# Fitting a nanobody to the C-terminal strand of L18e

Binding along a β-strand poses two chemical problems at once. The backbone needs hydrogen-bond partners in the right register, while the side chains, here largely hydrophobic and flanked by lysine and arginine, need neighbors of suitable shape and charge. The target is the archaeal 50S ribosomal protein L18e, and the binder is a nanobody. Every complex described here is a computer model, and every binding outcome is a prediction drawn from those models.

Target sequence: MISTGPTNYVVRGIINSLEKEYRKSKKPFLARVIKELKRPTRKKSEVNISKINRYTPEGSNVFVFGKVLSAGTLDHKVNIVAFKYSKSAVAKLKSSKSTIKTLKDWASKPVAPSKVIILG

Starting nanobody: QVQLQESGGGLVQAGGSLRLSCAASGSTSSIFAAGWYRQAPGKEREFVAGIIDSRPIGYADSVKGRFTISRDNDTVYLQMNSLKPEDTAVYYCAAAFGYIYIGDGGDYYWGQGTQVTVSS

Here is the predicted structure of the unmutated complex.
């Protein structure tokens, strides 16, 4: 197990970039993303498809600071960013025509949506 | 400075109706998500109803079929029909601008509350 490898370096670079963007825009969502990235254990949230379906409108922007699991069904599309996805969850999200990104991919070119639902 | 103003509370006979309103001022963006909570004397505050954009996302079991949350621009409403003495409480509006966290306490603004008293 690598305890201090490139993940810490890459994550720190992402945090620095987001902090610069936060100083410009002052969007509270960016402050929350930075806070979540600084947490020592990012695996804490596990969110099933059923929770996504219950709490999100069609076309909404959804962030999960954790892993998306596959229980339940999703009857509408969402634009979702999460740390990790199970393979079954990816299949269900694609079936609903949702867009899927990892937080690392989103953070490489961060565009803060004007309205975001965070599920935990 | 964001402020939420609640109105529409008062004294009503059992079986009657009230409509609560919650209006936001001091924000540069519109309400993204809102909810109603209530607290009866000697009890913990409880969730009543929630809305994201214009979509109701849930109701407490004790109010389903009797209460309706809705929104018109930057005013959020709670229509309360068939009121019962157990609905007596201070009702609080909570709102978020830009993002909402469903789970651990989100960054909400809160009103000061409006008293609803239902006499038998």
């Amino acid at each position: 197990m690598i305890s201090t490898g490139p993940t810490n370096y890459v994550v720190r670079g992402i945090i620095n970039s987001l902090e610069k963007e936060y100083r410009k825009s002052k969007k509270p969502f960016l402050a929350r993303v930075i806070k979540e990235l600084k947490r020592p254990t990012r695996k804490k949230s596990e969110v099933n498809i059923s929770k996504i379906n219950r709490y999100t409108p069609e076309g909404s922007n959804v962030f999960v600071f954790g892993k998306v699991l596959s229980a339940g069904t999703l009857d509408h599309k969402v634009n979702i960013v999460a740390f990790k996805y199970s393979k079954s969850a990816v299949a269900k999200l694609k079936s609903s025509k949702s867009t899927i990104k990892t937080l690392k991919d989103w953070a490489s070119k961060p565009v803060a949506p004007s309205k975001v639902i965070i599920l935990g | 400075q964001v402020q939420l103003q609640e109105s529409g509370g008062g004294l009503v006979q059992a079986g009657g109706s009230l409509r609560l309103s919650c209006a936001a001022s001091g924000s540069t963006s519109s309400i993204f998500a809102a909810g109603w909570y209530r607290q009866a004397p000697g009890k913990e505050r409880e969730f009543v109803a929630g809305i994201i954009d214009s979509r109701p996302i849930g109701y407490a079991d004790s109010v389903k079929g009797r209460f309706t949350i809705s929104r018109d621009n930057d005013t959020v409403y709670l229509q309360m029909n068939s009121l019962k003495p157990e609905d007596t409480a201070v009702y609080y509006c909570a709102a978020a601008f830009g993002y909402i966290y469903i789970g651990d306490g989100g960054d909400y603004y809160w009103g000061q509350g409006t008293q609803v008293t239902v006499s038998s």

Numbering is sequential along each chain and follows no antibody scheme. Replacements are always in the binder, and the target's residues are labeled as such. Each mutant is made from the running best and compared with it.

## The CDR3 strand and its CDR1 and CDR2 neighbors

In the starting model, CDR3 lies along target residues 116–120. Y101D/I102E changes two of its residues: Y101 rests against target R32, I118 and G120, while I102 meets target Y55, I117 and L119 and forms backbone hydrogen bonds with I118 and G120. Introduced into the running best, the pair produces a large predicted loss in binding. No reliable complex emerges, plausibly because two carboxylates are costly to bury against hydrophobic side chains.

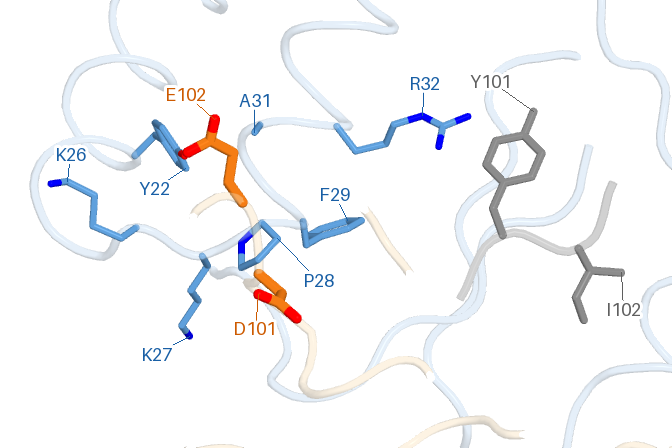
Y101D/I102E laid onto the earlier pose near target P28, F29 and R32, with old side chains gray, new ones orange and target residues blue. In every panel, a dashed line is a polar contact in that particular model; the text counts only contacts that most of the models share.

R55H/I57V is in CDR2, where R55 grazes target N53, T56 and P57, and I57 grazes target R54 and Y55. For this binder, the pair is predicted to be about binding-neutral. H55 settles against target P57, V57 stays peripheral, and Y101 picks up target E36. These small shifts apparently add little, so the starting design stays.

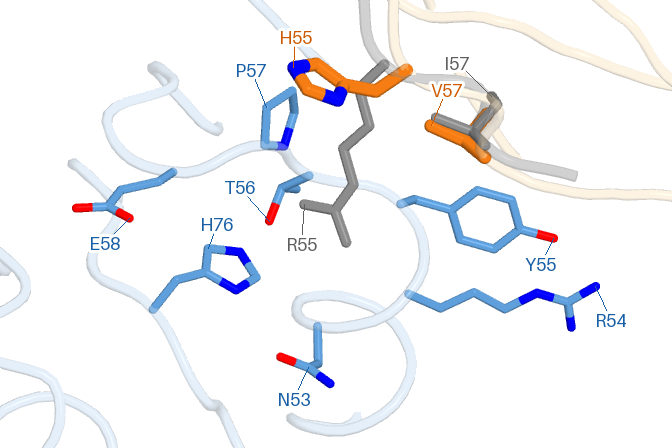
R55H/I57V beside target N53, R54, Y55, T56 and P57.

G98F/Y101W enlarges both G98, whose backbone pairs with target V116, and Y101, which sits by target R32 and I118. The predicted binding outlook is strongly negative. The model finds no convincing placement, and the extra ring bulk may crowd the paired strands.

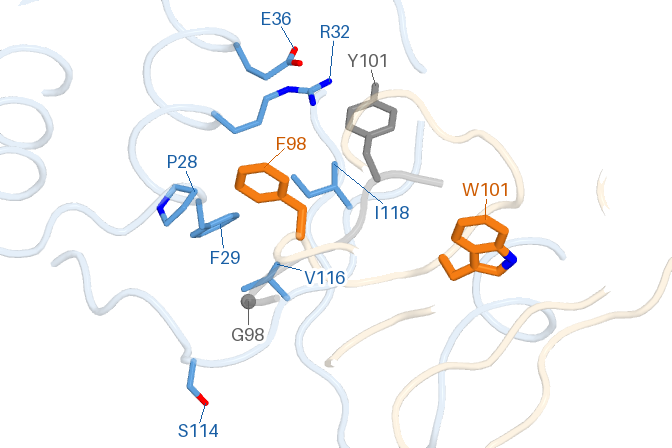
G98F/Y101W laid onto the earlier pose near target R32, V116 and I118.

G98Y/I102W alters the same glycine along with the isoleucine that meets target Y55, I117 and L119. Once it is introduced, the nanobody is expected to be a far weaker binder. Its position becomes uncertain, which again suggests limited room for large rings.

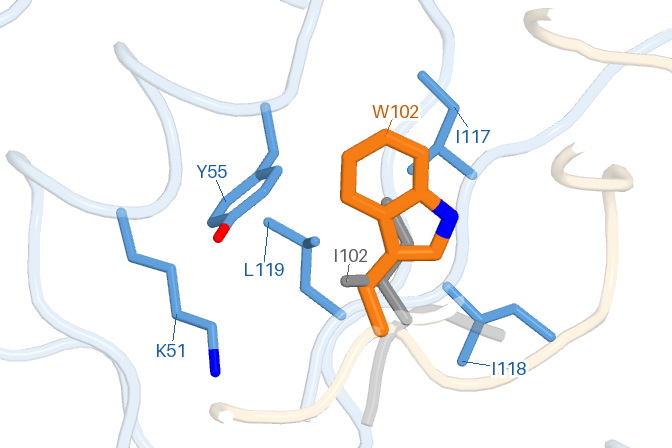
I102W near target Y55, I117 and L119.

Next is Y99E/I100F. Y99 nestles among target P28, F29, R32, V116 and I118, while I100 touches target I117 and pairs its backbone with V116 and I118. With these changes, the binder is predicted to bind much less readily. No dependable pose remains. Glutamate is probably a poor filling for the largely nonpolar site of Y99, though phenylalanine may also disturb the pairing.

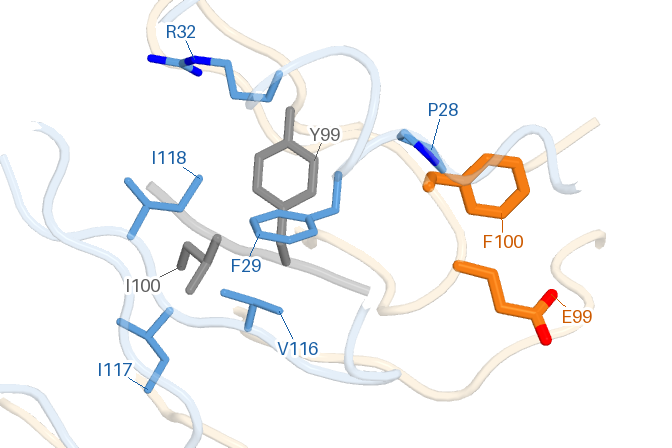
Y99E/I100F laid onto the earlier pose near target P28, F29, R32 and V116–I118.

F32L/I100V shrinks CDR1 residue F32, which covers target K115, V116 and I117, and I100, which also touches that I117. Honestly, this mutant looks like an improvement in the predictions. L32 keeps only target K115, and V100 retains all the isoleucine's partners. Binder I52 gains target Y55, although binder R71 comes near the like-charged target K115. Smaller side chains may let the surfaces seat better, and both are carried forward.

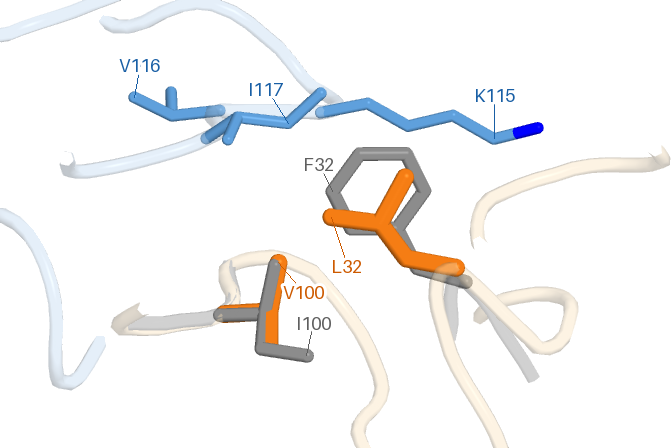
F32L/I100V against target K115, V116 and I117.

G98D/D107N replaces the glycine paired with target V116 and an aspartate with no lasting target contact. Added to the running best, it produces a computed gain in binding. D98 touches target P28 and forms backbone bonds with both K115 and V116, while N107 stays out of contact. Longer strand pairing could explain the gain, but the two replacements are not tested separately. Both are kept.

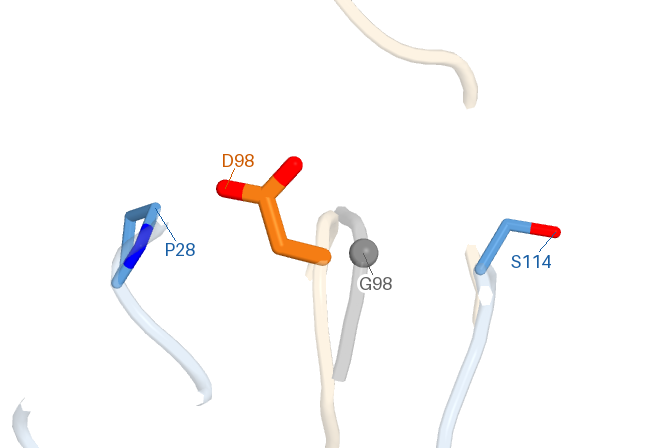
G98D near target P28 and S114.

## Side chains around the paired strands

L32M/I52P changes L32, against target K115, and I52, against target Y55, P57 and I117. In the model, this pair severely hinders binding. M32 adds target V116, and D98 gains a hydrogen bond to the backbone of target F29, but P52 loses steady contact. Three other links vanish: S30 to target K115, I57 to target Y55, and D98 to target V116. Proline may reshape CDR2 and loosen its neighbors.

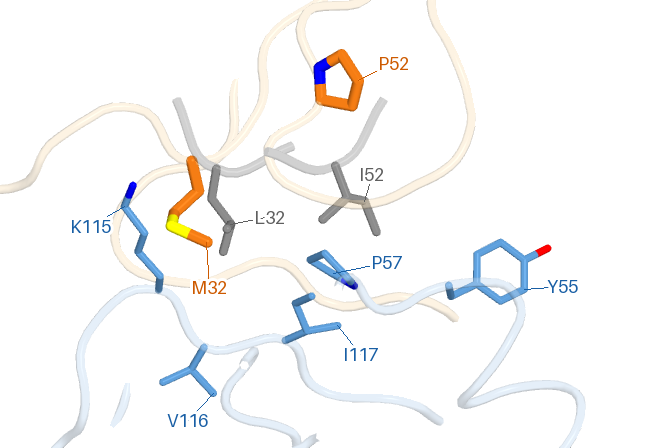
L32M/I52P near target Y55, P57 and K115–I117.

I57F/Y101K replaces I57, now resting on target Y55, and Y101, beside target R32, I118 and G120. The computed outlook for binding is very poor. There is no trustworthy complex to inspect, but lysine near target R32 could be repelled, and phenylalanine may not fit.

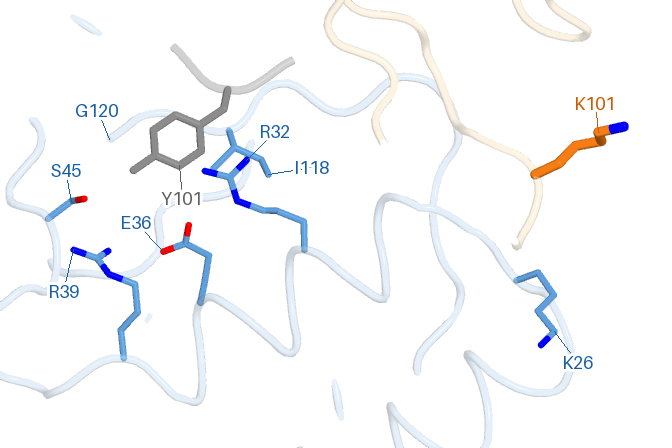
Y101K laid onto the earlier pose near target R32, E36 and I118.

I102M/G105Q changes I102, which contacts target Y55 and L119 at the strand's end, and G105, whose backbone hydrogen-bonds to target R32. The nanobody becomes a much weaker binder by prediction, with no settled pose. Losing a β-branched residue, the kind that favors strand geometry, is one possible cause.

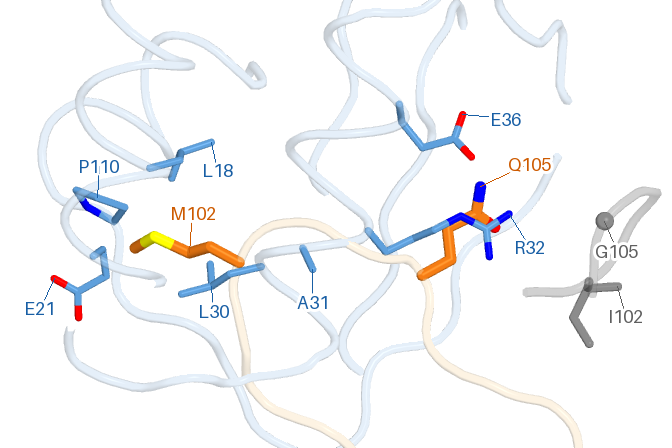
I102M/G105Q laid onto the earlier pose near target A31, R32 and E36.

Y99M/N107E swaps the tyrosine lodged by target P28, F29 and R32, plus an asparagine without steady contact. The binder is now expected to bind far less readily. It cannot be placed with confidence, perhaps because flexible methionine cannot stand in for a flat ring.

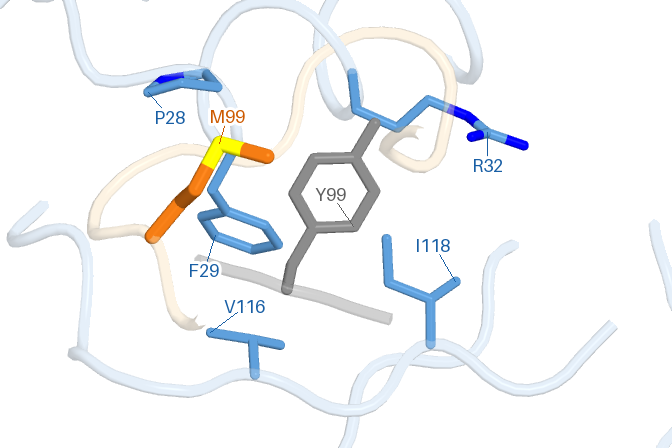
Y99M laid onto the earlier pose near target P28, F29, R32, V116 and I118.

L32G/Y99F removes the leucine side chain on target K115 and the hydroxyl of that same tyrosine. Frankly, the modeled mutant looks like a big step backward. No credible pose results even though the ring survives. The hydroxyl may matter, or glycine may leave CDR1 too loose.

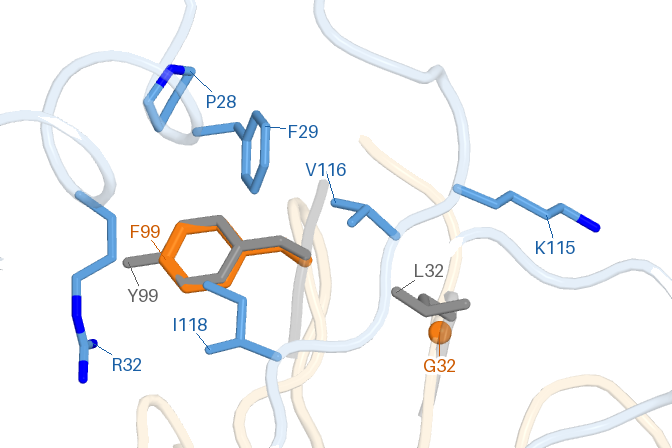
L32G/Y99F near target P28, F29, R32 and K115.

L32R/Y99G revisits these two residues, one on target K115 and the other between the target's helix and strand. It produces a steep drop in predicted binding. The complex is again unresolved. Arginine would face a like charge, and glycine would empty the tyrosine's site.

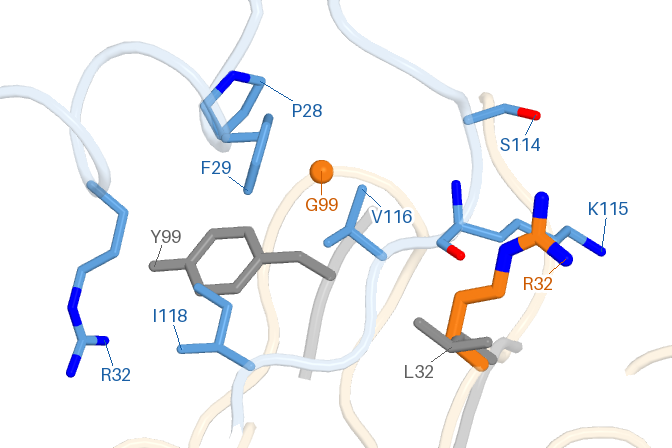
L32R/Y99G laid onto the earlier pose near target F29, R32 and K115.

V100I/Y101I restores isoleucine at the position touching target I117 and replaces the ring touching target R32, I118 and G120. Here the pair is predicted to hinder binding. I100 keeps the valine's contacts, and I101 holds target R32 and I118 but not G120. Binder I52 loses target I117, while R55 gains a hydrogen bond to the backbone of target R54. The larger residue at 100 may be nudging I52 aside.

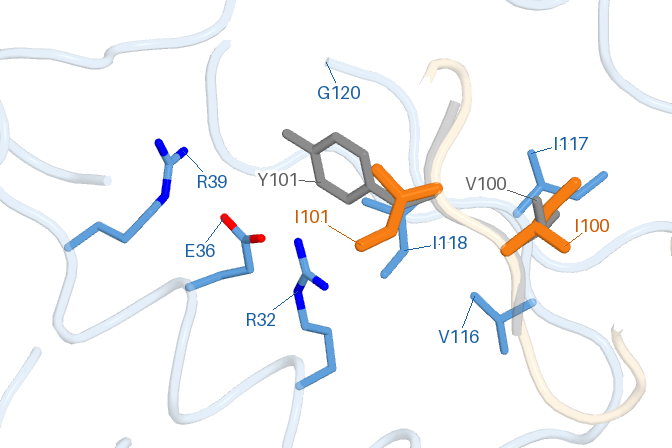
V100I/Y101I near target R32, I117, I118 and G120.

D98K/Y99I changes the aspartate paired with target K115 and V116 and the tyrosine spanning target P28, F29 and R32. The modeled binding outlook is sharply negative. The nanobody adopts a different pose, with K98 at target T102 and D105, and I99 only brushing target Y85, V90, I100 and T102. Adding positive charge near a basic site while removing the ring probably undermines the original fit.

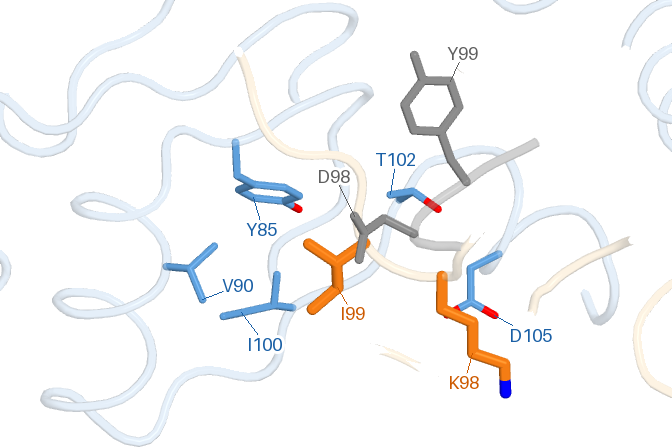
D98K/Y99I near target Y85, V90, I100, T102 and D105, with the old binder laid onto the new pose.

## The polar rim and the strand beside it

R55K/G105R replaces R55, which skims target P57, and G105, whose backbone bonds to target R32. Once it is introduced, the nanobody becomes a tighter binder in the model. K55 hydrogen-bonds to the backbone of target N53 and T56. R105 keeps the backbone bond, leans on target R39 and forms a salt bridge with target E36. These additions seem to outweigh its closeness to the positive target R32 and R39, and both replacements join the running best.

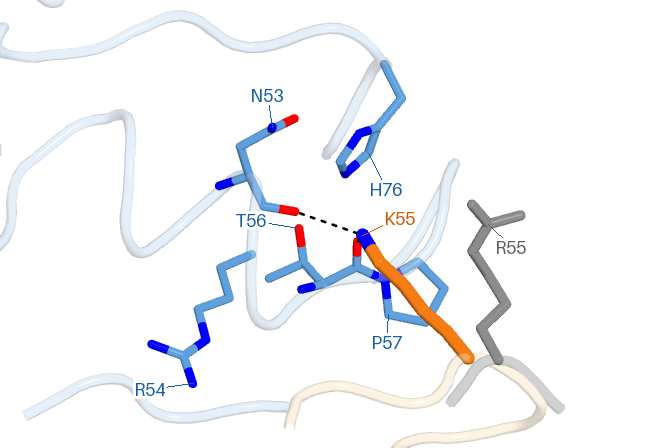
R55K near target N53, R54, T56 and P57.

S30D/D98S changes S30, hydrogen-bonded to target K115, and D98, which touches target P28 and pairs with V116. The binder is now predicted to bind less readily. D30 makes a salt bridge with target K115, and S98 keeps the backbone pairing but loses target P28. The salt bridge may not repay the lost hydrogen bonds and packing.

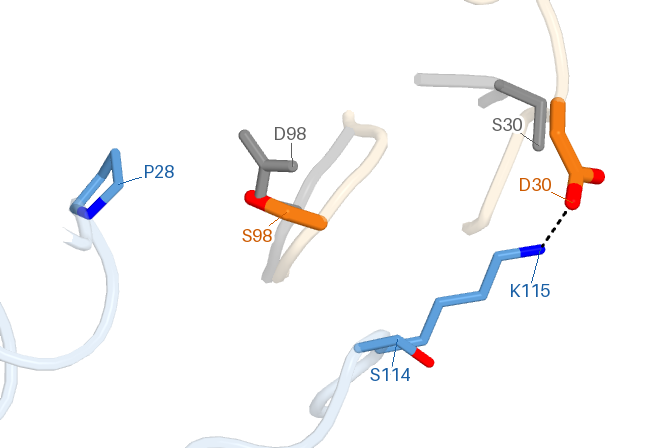
S30D/D98S near target P28, S114 and K115.

G58E/Y101N alters G58, at the fringe of target R54, and Y101, against target R32, I118 and G120. Honestly, the prediction looks like a major setback. No clear binding mode appears. Asparagine may be too polar beside target I118, though glutamate could contribute.

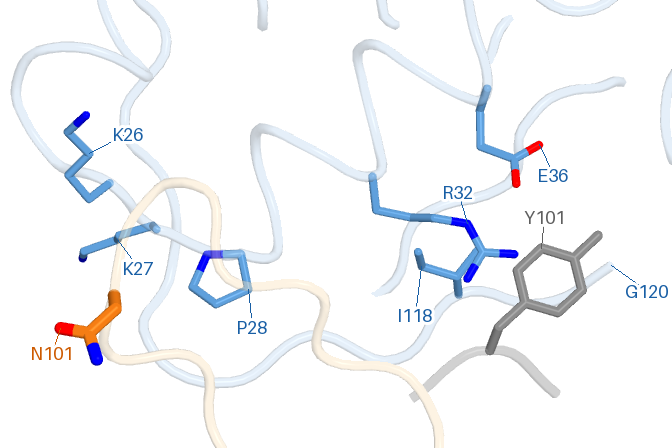
Y101N laid onto the earlier pose near target R32, E36 and I118.

D53G/Y101V replaces that tyrosine along with D53, which began in a salt bridge with target K115 but now only grazes target P57. Introduced into the running best, it produces a predicted gain in binding. V101 contacts target R32 and I118, and G53 has no steady partner. S30 loses a hydrogen bond to target K115, and D98 loses target P28. The contacts do not explain the gain, especially since isoleucine at 101 has the same partners as valine. Both replacements are kept.

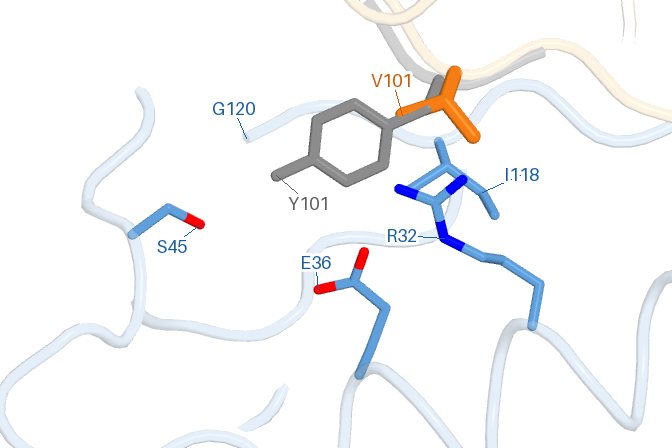
Y101V near target R32, E36 and I118.

## What the target wants

The overall best carries F32L/D53G/R55K/G98D/I100V/Y101V/G105R/D107N. Its modeled interface is confident, and it is predicted to bind far better than the start.

Final nanobody: QVQLQESGGGLVQAGGSLRLSCAASGSTSSILAAGWYRQAPGKEREFVAGIIGSKPIGYADSVKGRFTISRDNDTVYLQMNSLKPEDTAVYYCAAAFDYVVIGDRGNYYWGQGTQVTVSS

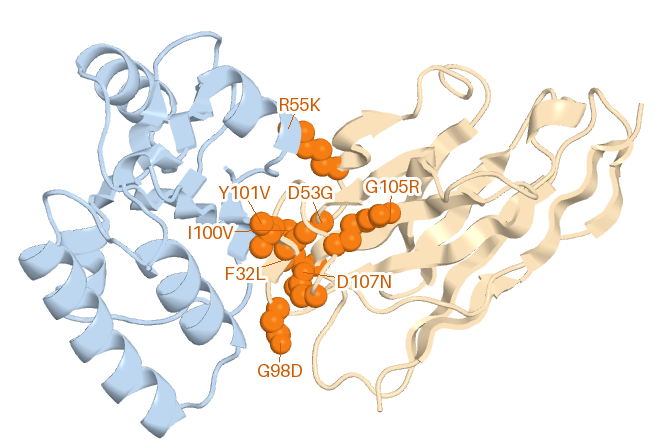
The final complex, with the target pale blue, the binder pale orange and side chains that differ from the start as orange spheres.

The predictions favor a CDR3 strand whose backbone at 98, 100 and 102 pairs with target V116 and I118. They favor aspartate at 98, tyrosine at 99 among target P28, F29 and R32, and compact β-branched residues after it: V100, V101 and I102. Around this core, L32 and I52 supply aliphatic contacts with target K115 and with P57 and I117, respectively. Polar links suit the rim: S30 and the F97 backbone to target K115, K55 to the target backbone at N53 and T56, and D104 to target R32.

The models disfavor mutants with rings or lysine at 98, any tested substitute for Y99, charged or strongly polar residues at 101 and 102, added bulk from 100 to 102, or proline at 52. Because every mutant carries two replacements, these preferences at single positions remain inferences.